The antibody Fv studied here covers a patch of β-strands and an adjoining loop on the bacterial small ribosomal subunit protein bS6. On this surface, aliphatic and aromatic side chains lie alongside positively charged arginines.

Target sequence: MLLARTRGKFHRKEDTSMRTYELTIIVGPNVDEDGVNQVVENLTNFVQANNGEVASTDMWGRRTLAYPINKHREGTYVLFNLNLDPGVLVELERNLKLSERIIRYLLLVKEDS

Starting Fv: VH: QVQLQESGPGLVKPSETLSLTCTVSGFSNKNLEVHWVRQAPGKGLEWLGVINLEGTAGYNTPFTSRLTISVDTSKNQFSLKLSSVTAADTAVYYCARSLMTHFDHWGQGTLVTVSS VL: EIVLTQSPDFQSVTPKEKVTITCRASQSVLTFLHWYQQKPDQSPKLLIKHATTLESGIPSRFSGSGSGTDFTLTINSLEAEDAATYYCQQDYNSPDTFGQGTKLEIK

Here is the predicted structure of the unmutated complex.
């Protein structure tokens, strides 16, 4: 759908174009369980505020890394399955990069099957 | 589509260095890790080591003195060198992709035979 | 190093049967346990990640369960194409390790 030009009113593409994403984050080792839960809560609130859904959250736990990430040898892994408008991904990644507690993240689109 | 392709000589003489290359295509992500796994004929899988795009590598303990894993990021090529080989190093060598955990894509594997 | 012990080593099975393969870790790996299928003359293929999560494109007859030290791969209603060797693998602690494998053959 092309944008219709009137001041203050724009017609956008349909907001029903949700996609499914896998987001894996690694939370730094000095963050305790309450801190990990707050990271999860903050991310969930962001997704919901952007009309998305967190379909599942899997707490994989603390794992020792084969080599250091930002001088850390451990981290807590959390997997999210998200239903989210692709247009929100830029802001999602910005929030992930700005989080001091998240030392690494991976965002992948899930294939339709 | 993601593809991993191993290449290198199929025959290596004892005491020489086994040298393999893995080329990764169809994907670009800073989290890419390439693992090397081998499988002796009729045997199970043995993890050798891992490298990231920054060139940081980790090795399975028995191989730390003989194994070097490296990367040329300009070509998305990952190299394995195993020195002082013996017949016990005869195996199919695989490279596999990891994005933080588990191996979601594997190369087809290349057989290396150590024989005089 | 964490040792993974699979059971059984070998099983001859009839199509449509339910098959259960176990993997026992020498210490807890939490959910950092993954299952691979390797058909003859092929590379391994990821089936189940993190104990229970089915990889995209894998038939729903495959499922995984367990956490900690005891894990199970289940094939519900075996098909002929499932004849293969199955491996569990942990990446909880370095070095990564694999189970010794379970070979399934069709009767």
């Amino acid at each position: 759908m092309l944008l219709a030009r009137t001041r203050g009113k724009f017609h956008r593409k349909e907001d029903t174009s949700m996609r499914t994403y896998e987001l894996t984050i690694i939370v730094g080792p000095n963050v305790d369980e309450d801190g990990v839960n707050q990271v999860v809560e903050n991310l969930t609130n962001f997704v919901q505020a952007n009309n998305g859904e967190v379909a599942s959250t899997d707490m994989w736990g603390r794992r020792t890394l084969a080599y250091p990430i930002n001088k850390h040898r451990e981290g807590t892994y959390v997997l999210f399955n998200l239903n989210l408008d692709p247009g929100v991904l830029v802001e999602l990644e910005r929030n992930l990069k700005l989080s001091e507690r998240i030392i690494r993240y991976l965002l992948l689109v899930k294939e339709d099957s | 589509q993601v593809q991993l392709q191993e290449s290198g000589p199929g025959l290596v003489k004892p005491s020489e260095t086994l040298s393999l290359t893995c080329t990764v295509s169809g994907f670009s992500n800073k989290n890419l890790e390439v693992h090397w796994v081998r499988q002796a004929p009729g045997k199970g899988l043995e993890w050798l080591g891992v490298i990231n795009l920054e060139g940081t590598a980790g090795y399975n303990t028995p191989f730390t003195s003989r194994l070097t894993i490296s990367v040329d990021t300009s070509k998305n090529q990952f190299s394995l060198k195993l020195s002082s080989v013996t017949a016990a190093d005869t195996a199919v060598y695989y490279c596999a992709r990891s994005l933080m955990t588990h191996f979601d894509h594997w190369g087809q594997g290349t057989l290396v035979t150590v024989s005089s | 190093e964490i040792v993974l012990t699979q059971s059984p080593d070998f099983q001859s099975v009839t199509p449509k049967e339910k098959v259960t393969i176990t993997c026992r870790a020498s210490q807890s790996v939490l959910t950092f346990l993954h299952w691979y299928q390797q058909k003859p003359d092929q590379s391994p293929k990821l089936l189940i990640k993190h104990a229970t999560t089915l990889e995209s494109g894998i038939p729903s007859r495959f499922s995984g369960s367990g956490s900690g030290t005891d894990f199970t791969l289940t094939i519900n209603s075996l098909e002929a194409e499932d004849a293969a060797t199955y491996y569990c693998q942990q990446d909880y602690n370095s070095p990564d390790t694999f189970g010794q494998g379970t070979k399934l053959e069709i009767k």

All structures and outcomes here are computed predictions about the binding interface, not measurements. Numbering is sequential along each chain. Binder residues are labelled heavy-chain or light-chain, and all others belong to the target.

Initially, heavy-chain M100 in CDR-H3 sits among T24, I26, Y77, R104 and L106. Heavy-chain E33, V50, N52 and T56 gather around Y67 in the target's loop, while the light chain covers W60, R63 and T64. Each mutant is made from, and compared with, the best design so far, called the reference.

The first mutant combines heavy-chain M100D with light-chain L30V and F32Y, and predicted affinity falls sharply. In the reference, heavy-chain M100 occupies a largely nonpolar site, light-chain L30 touches G61, and light-chain F32 meets W60, R63 and Y77. The mutant cannot be placed reliably on the target. Burying a charged aspartate is a plausible cost, but the edits cannot be separated.

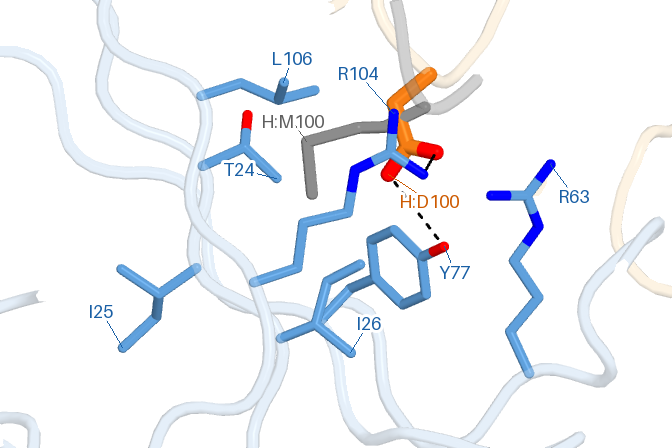
Heavy-chain M100D near target T24, I26, Y77, R104 and L106, with the old side chain gray, the new one orange and target residues blue. Here and below, any dashes link polar atoms that lie close in one sampled model; the text goes by what most predictions agree on, which may be fewer bonds.

With heavy-chain T101W and light-chain F32S, predicted affinity decreases. The threonine only grazes W60 and Y77, whereas the phenylalanine rests against both and against R63. No dependable pose emerges. Serine presumably gives up aromatic packing that the added tryptophan cannot replace.

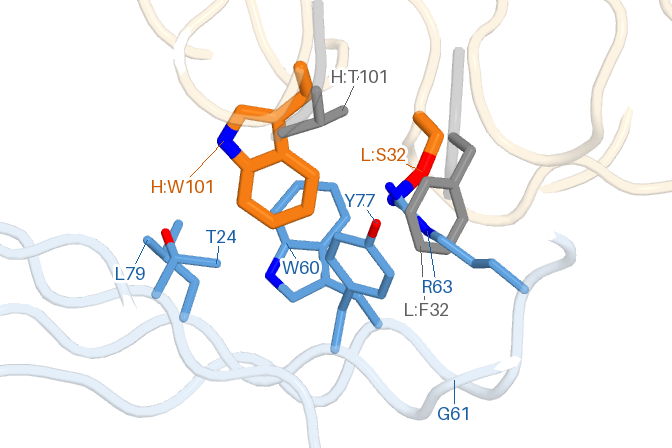
Light-chain F32S and heavy-chain T101W beside target W60, R63 and Y77.

A mutant carrying heavy-chain N31D and light-chain D91L is less likely to bind, by the model. Heavy-chain N31 hydrogen-bonds to R104 and the backbone of Y105. Aspartate hardly reaches either despite its complementary charge to arginine, perhaps because it lacks the amide's hydrogen-bond donor. The new leucine keeps the backbone hydrogen bond to R63, but elsewhere light-chain K49 loses its salt bridge to E22.

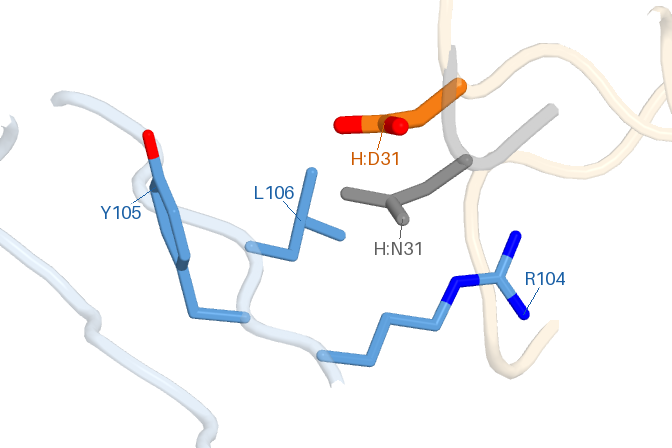
Heavy-chain N31D with target R104, Y105 and L106.

Heavy-chain M100F alone leaves predicted affinity about the same, and the reference is retained. Like methionine, phenylalanine contacts T24, I26, R104 and L106. It exchanges Y77 for Y105, and its backbone hydrogen bond moves from Y77 to R63. The site appears to tolerate another large hydrophobic side chain.

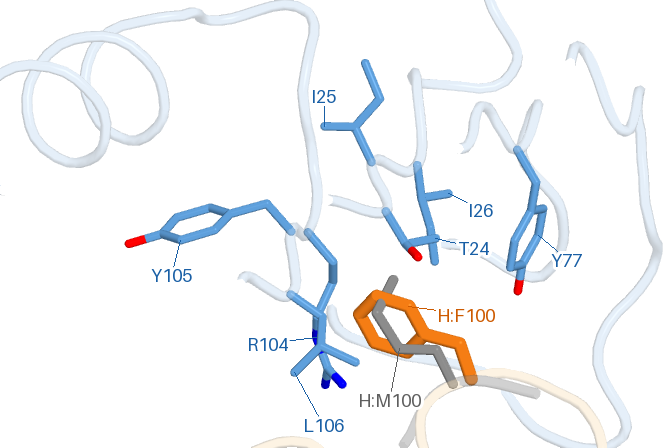
Heavy-chain M100F among target T24, I26, Y77, R104, Y105 and L106.

When heavy-chain V50L and M100K accompany light-chain H50T, predicted affinity falls steeply. The original residues touch Y67, the patch around I26, and W60, respectively, and the new arrangement is uncertain. Lysine would bring a positive charge into nonpolar surroundings beside R104, a likely penalty, though the other edits may contribute.

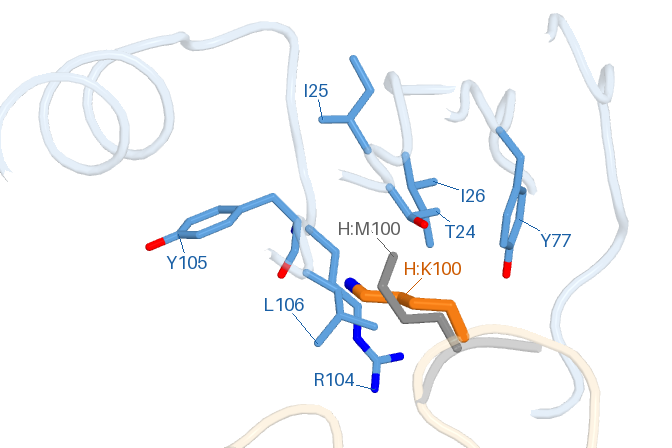
Heavy-chain M100K laid onto the reference pose, with target T24, I26, Y77, R104 and L106.

Light-chain D96P makes the design more likely to bind, by the model, and this mutant becomes the reference. Neither residue holds a lasting contact with the target, so direct contacts do not explain the gain. Proline restricts the backbone and may steady CDR-L3, the loop that meets R63 and T64.

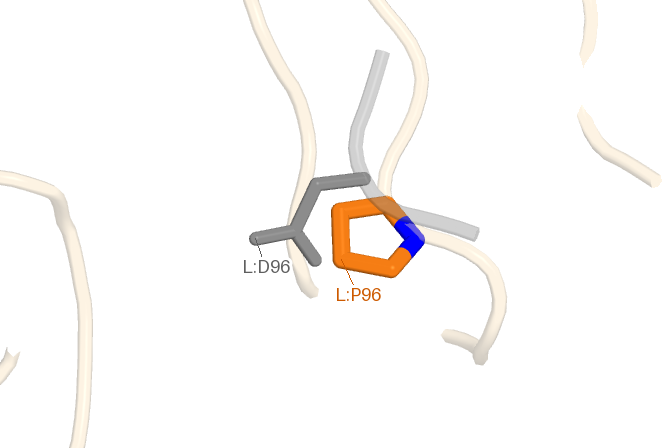
Light-chain D96P, with no target residue close enough to be drawn.

Predicted affinity decreases with heavy-chain N52R. Arginine still lies against Y67, as asparagine does, but brings its positive charge near R104. Heavy-chain M100 also loses its contacts with Y77. Repulsion and lost packing may outweigh the salt bridges that form from heavy-chain E33 to R104 and from light-chain D91 to R63.

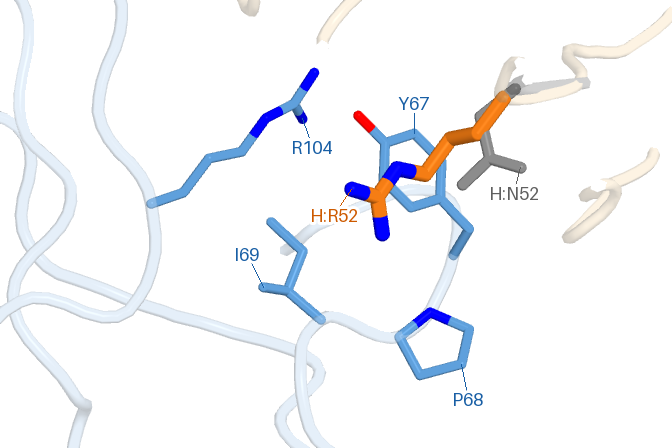
Heavy-chain N52R with target Y67, P68, I69 and R104.

Heavy-chain E33Y and L99D, together with light-chain D91P, give a mutant far less likely to bind, by the model. In the reference, the glutamate hydrogen-bonds to Y67, the leucine lies against L106 and L108, and the backbone of light-chain D91 bonds to R63. No reliable pose is available, but a charge facing two leucines, a lost hydrogen bond or a constrained backbone could each be costly.

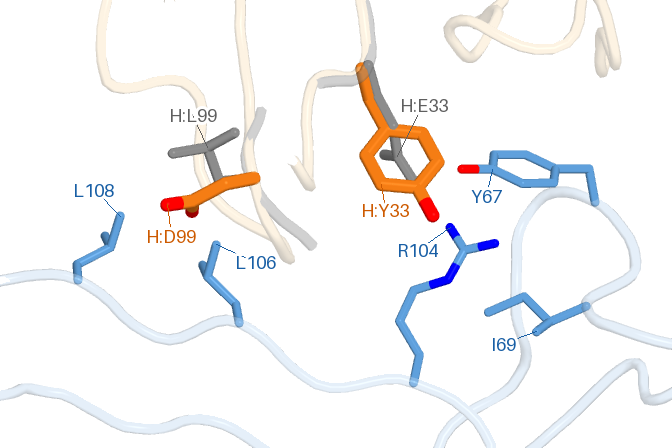
Heavy-chain E33Y and L99D laid onto the reference pose, near target Y67, R104, L106 and L108.

Pairing heavy-chain N31M and M100I produces a large decrease in predicted affinity. The new methionine keeps asparagine's contacts with R104 and L106 but loses its hydrogen bond to the Y105 backbone. Isoleucine retains T24, Y77 and L106, yet misses I26 and R104 and loses the backbone bond to Y77. Either edit may be responsible, and the contacts suggest that hydrophobicity cannot substitute for reach or a well-placed polar group.

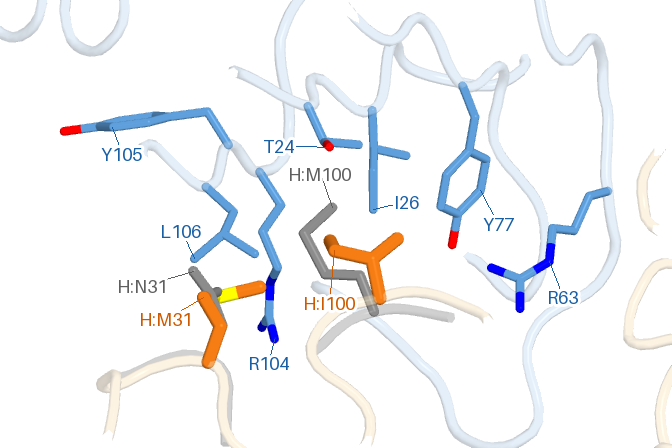
Heavy-chain M100I and N31M with target T24, I26, Y77, R104, Y105 and L106.

The next mutant has heavy-chain N29F with light-chain F32T and H50R, and its predicted affinity falls. The heavy-chain position stays marginal to the interface. Threonine keeps phenylalanine's contacts with W60 and R63 but not Y77, while arginine keeps histidine's contact with W60 and adds L79. Heavy-chain M100 also lets go of Y77. Poorer coverage of this tyrosine may outweigh the polar contacts gained elsewhere.

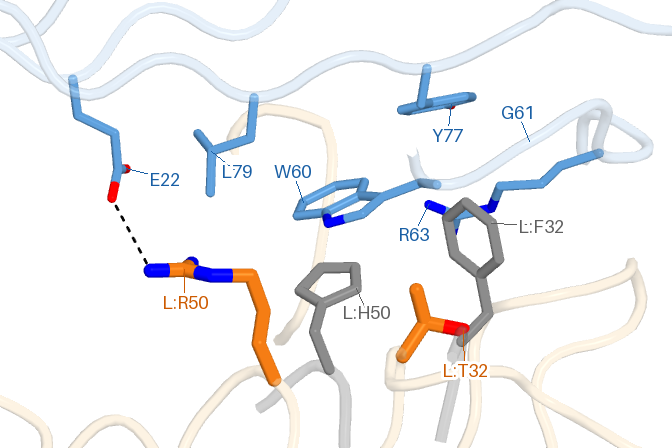
Light-chain F32T and H50R near target W60, R63, Y77 and L79.

With heavy-chain K30H and light-chain S56G and Y92V, predicted affinity rises, and all three edits pass into the reference. Histidine, which just brushes Y105, replaces a lysine close to target K97 and may relieve repulsion. Light-chain position 56 has no persistent target contact before or after. Valine gives up tyrosine's packing against R63 but preserves the backbone hydrogen bond with T64. Meanwhile, light-chain D91 gains a salt bridge to R63, and heavy-chain M100 loses contact with Y77. This mutant alone cannot apportion the credit.

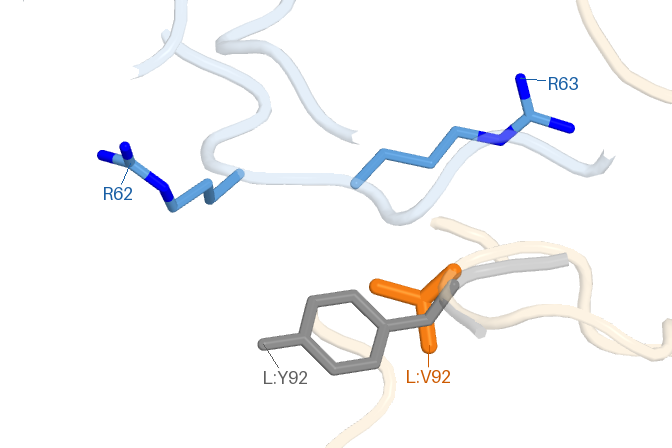
Light-chain Y92V beside target R62 and R63.

Combining heavy-chain T56L with light-chain T31M and D91W makes predicted affinity fall a long way. The original threonines lie against Y67 and at the edge of W60, respectively, and light-chain D91 pairs with R63. The mutant's placement is uncertain. Tryptophan cannot supply that salt bridge and may crowd the arginine, though its effect is not isolated.

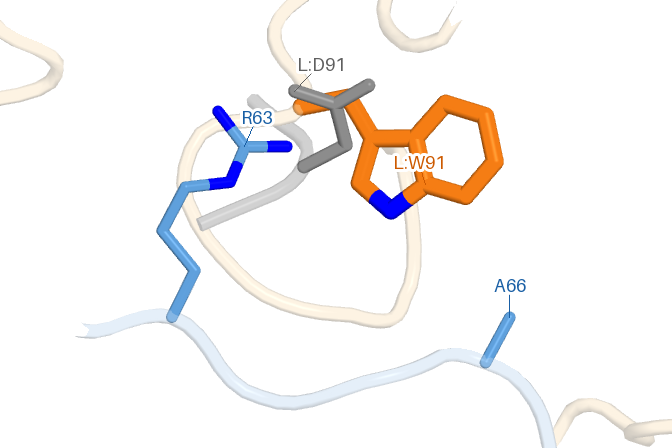
Light-chain D91W with target R63 and A66.

The single edit heavy-chain N52D leaves the design less likely to bind, by the model. Although the side chain scarcely changes in size, its contact moves from Y67 to I69 and the Fv shifts. Heavy-chain E33 leaves Y67 and forms a salt bridge with R73. Since arginine also fares worse here, a neutral side chain seems better suited to this position.

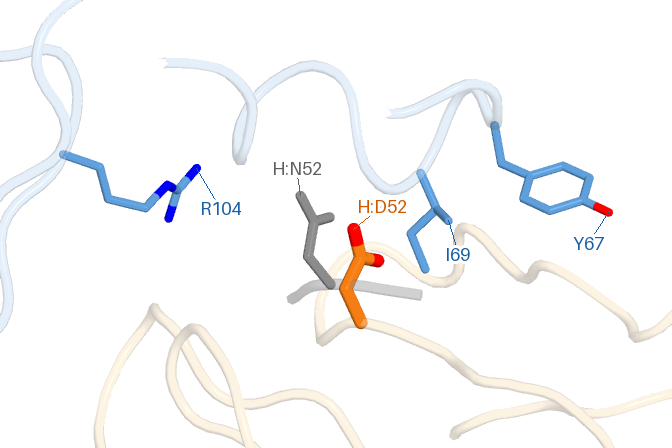
Heavy-chain N52D near target Y67, I69 and R104.

For heavy-chain E33M with light-chain S94N, predicted affinity decreases greatly. Methionine still touches Y67 but lacks glutamate's hydrogen bond to it. Asparagine keeps serine's contact with A66 and adds a hydrogen bond to the L65 backbone, yet heavy-chain W47 and V50 lose A66 and Y67, respectively. The added bond apparently cannot offset a looser hold on the target's loop.

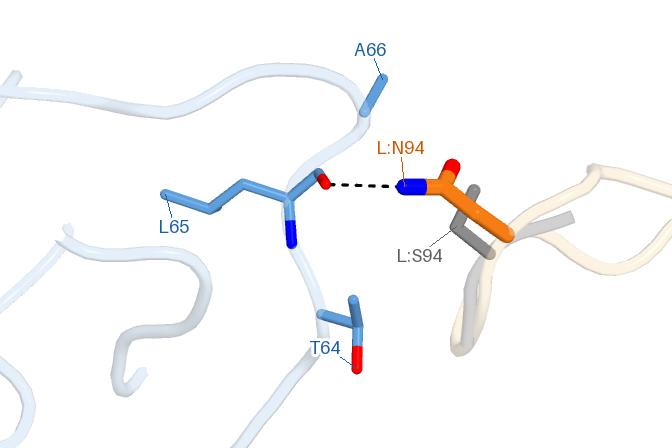
Light-chain S94N with target T64, L65 and A66.

Light-chain V92Y restores the starting residue, and predicted affinity falls. Tyrosine again lies against R63 and keeps the backbone bond to T64, and heavy-chain M100 regains its backbone bond to Y77. However, the salt bridge from light-chain D91 to R63 disappears. Valine is thus preferred in this background, possibly because it leaves room for that charge pair.

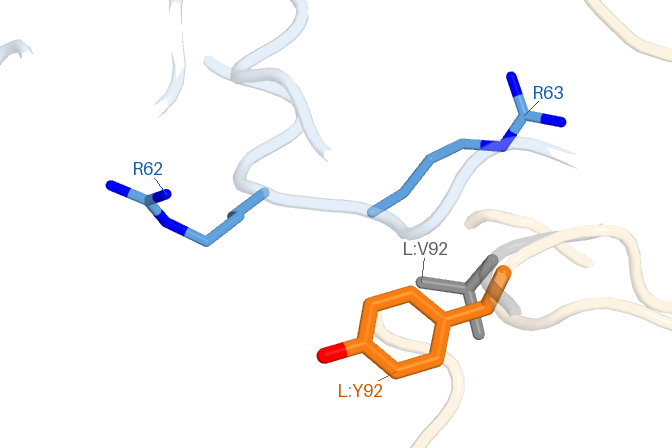
Light-chain V92Y beside target R62 and R63.

When the same light-chain V92Y edit comes with heavy-chain F103I, predicted affinity increases, and the pair is carried into the reference. Tyrosine again meets R63 and the salt bridge is again lost. The backbone bond of heavy-chain M100 switches from R63 to Y77, and heavy-chain T101 now rests against Y77 too. Only heavy-chain F103I distinguishes this mutant from the preceding one, so it accounts for the difference. Neither residue at that position holds a stable target contact, which suggests an indirect effect on how CDR-H3 sits.

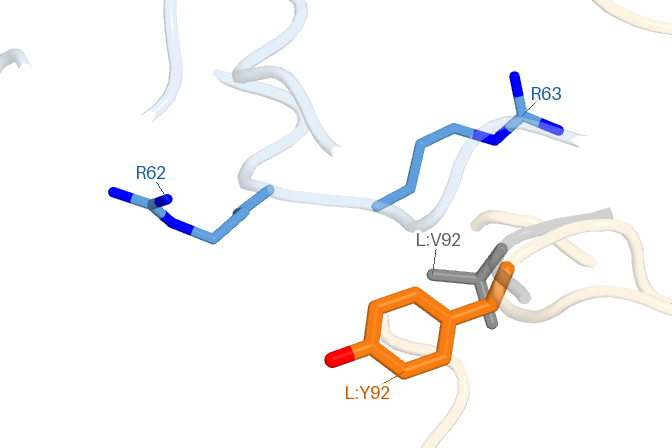
Light-chain V92Y in the double mutant, with target R62 and R63.

Heavy-chain N31Y and T56Y together yield a mutant that is less likely to bind, by the model. The first tyrosine trades asparagine's contacts with Y105 and L106 for packing against R104 and a hydrogen bond to the I103 backbone. The second loses threonine's contact with Y67 and only skims I69. The Fv shifts, and heavy-chain E33 and N52 also leave Y67, suggesting that the added bulk fits the earlier pose poorly.

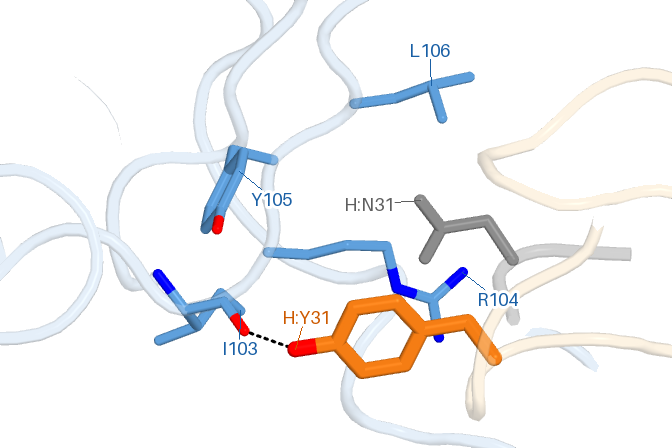
Heavy-chain N31Y with target I103, R104, Y105 and L106.

The best design overall carries heavy-chain K30H and F103I and light-chain S56G and D96P. Its predicted affinity is far above that of the start, and its interface is modelled with confidence.

Final Fv: VH: QVQLQESGPGLVKPSETLSLTCTVSGFSNHNLEVHWVRQAPGKGLEWLGVINLEGTAGYNTPFTSRLTISVDTSKNQFSLKLSSVTAADTAVYYCARSLMTHIDHWGQGTLVTVSS VL: EIVLTQSPDFQSVTPKEKVTITCRASQSVLTFLHWYQQKPDQSPKLLIKHATTLEGGIPSRFSGSGSGTDFTLTINSLEAEDAATYYCQQDYNSPPTFGQGTKLEIK

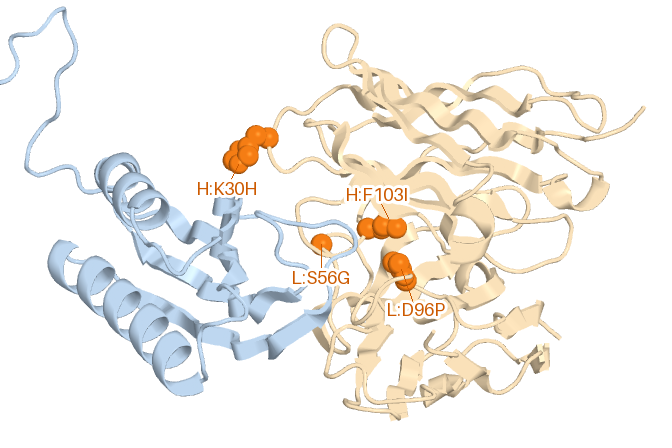
The whole final complex, with the target pale blue, the binder pale orange and side chains that differ from the start as orange spheres.

Against the strands of bS6, the predictions favor a large hydrophobic residue, methionine or phenylalanine, at heavy-chain position 100, reaching T24, I26 and L106. Beside it, they favor a nonpolar heavy-chain L99 and the amide of heavy-chain N31, which bonds to the Y105 backbone. Around Y67, they favor a hydrogen bond from heavy-chain E33 and compact, neutral residues at heavy-chain positions 50, 52 and 56.

The preferred light chain has an aromatic residue at position 32 spanning W60, R63 and Y77, histidine at position 50 against W60, and aspartate at position 91 beside R63. Light-chain position 92 bonds to T64 through its backbone with either valine or tyrosine. Positions without direct contacts matter too, with proline favored at light-chain 96 and isoleucine at heavy-chain 103.

Although many of these preferences rest on combined edits, the predictions argue against charges facing the hydrophobic patch, either charge at heavy-chain 52, small replacements for light-chain F32, and edits that draw the heavy chain away from Y67.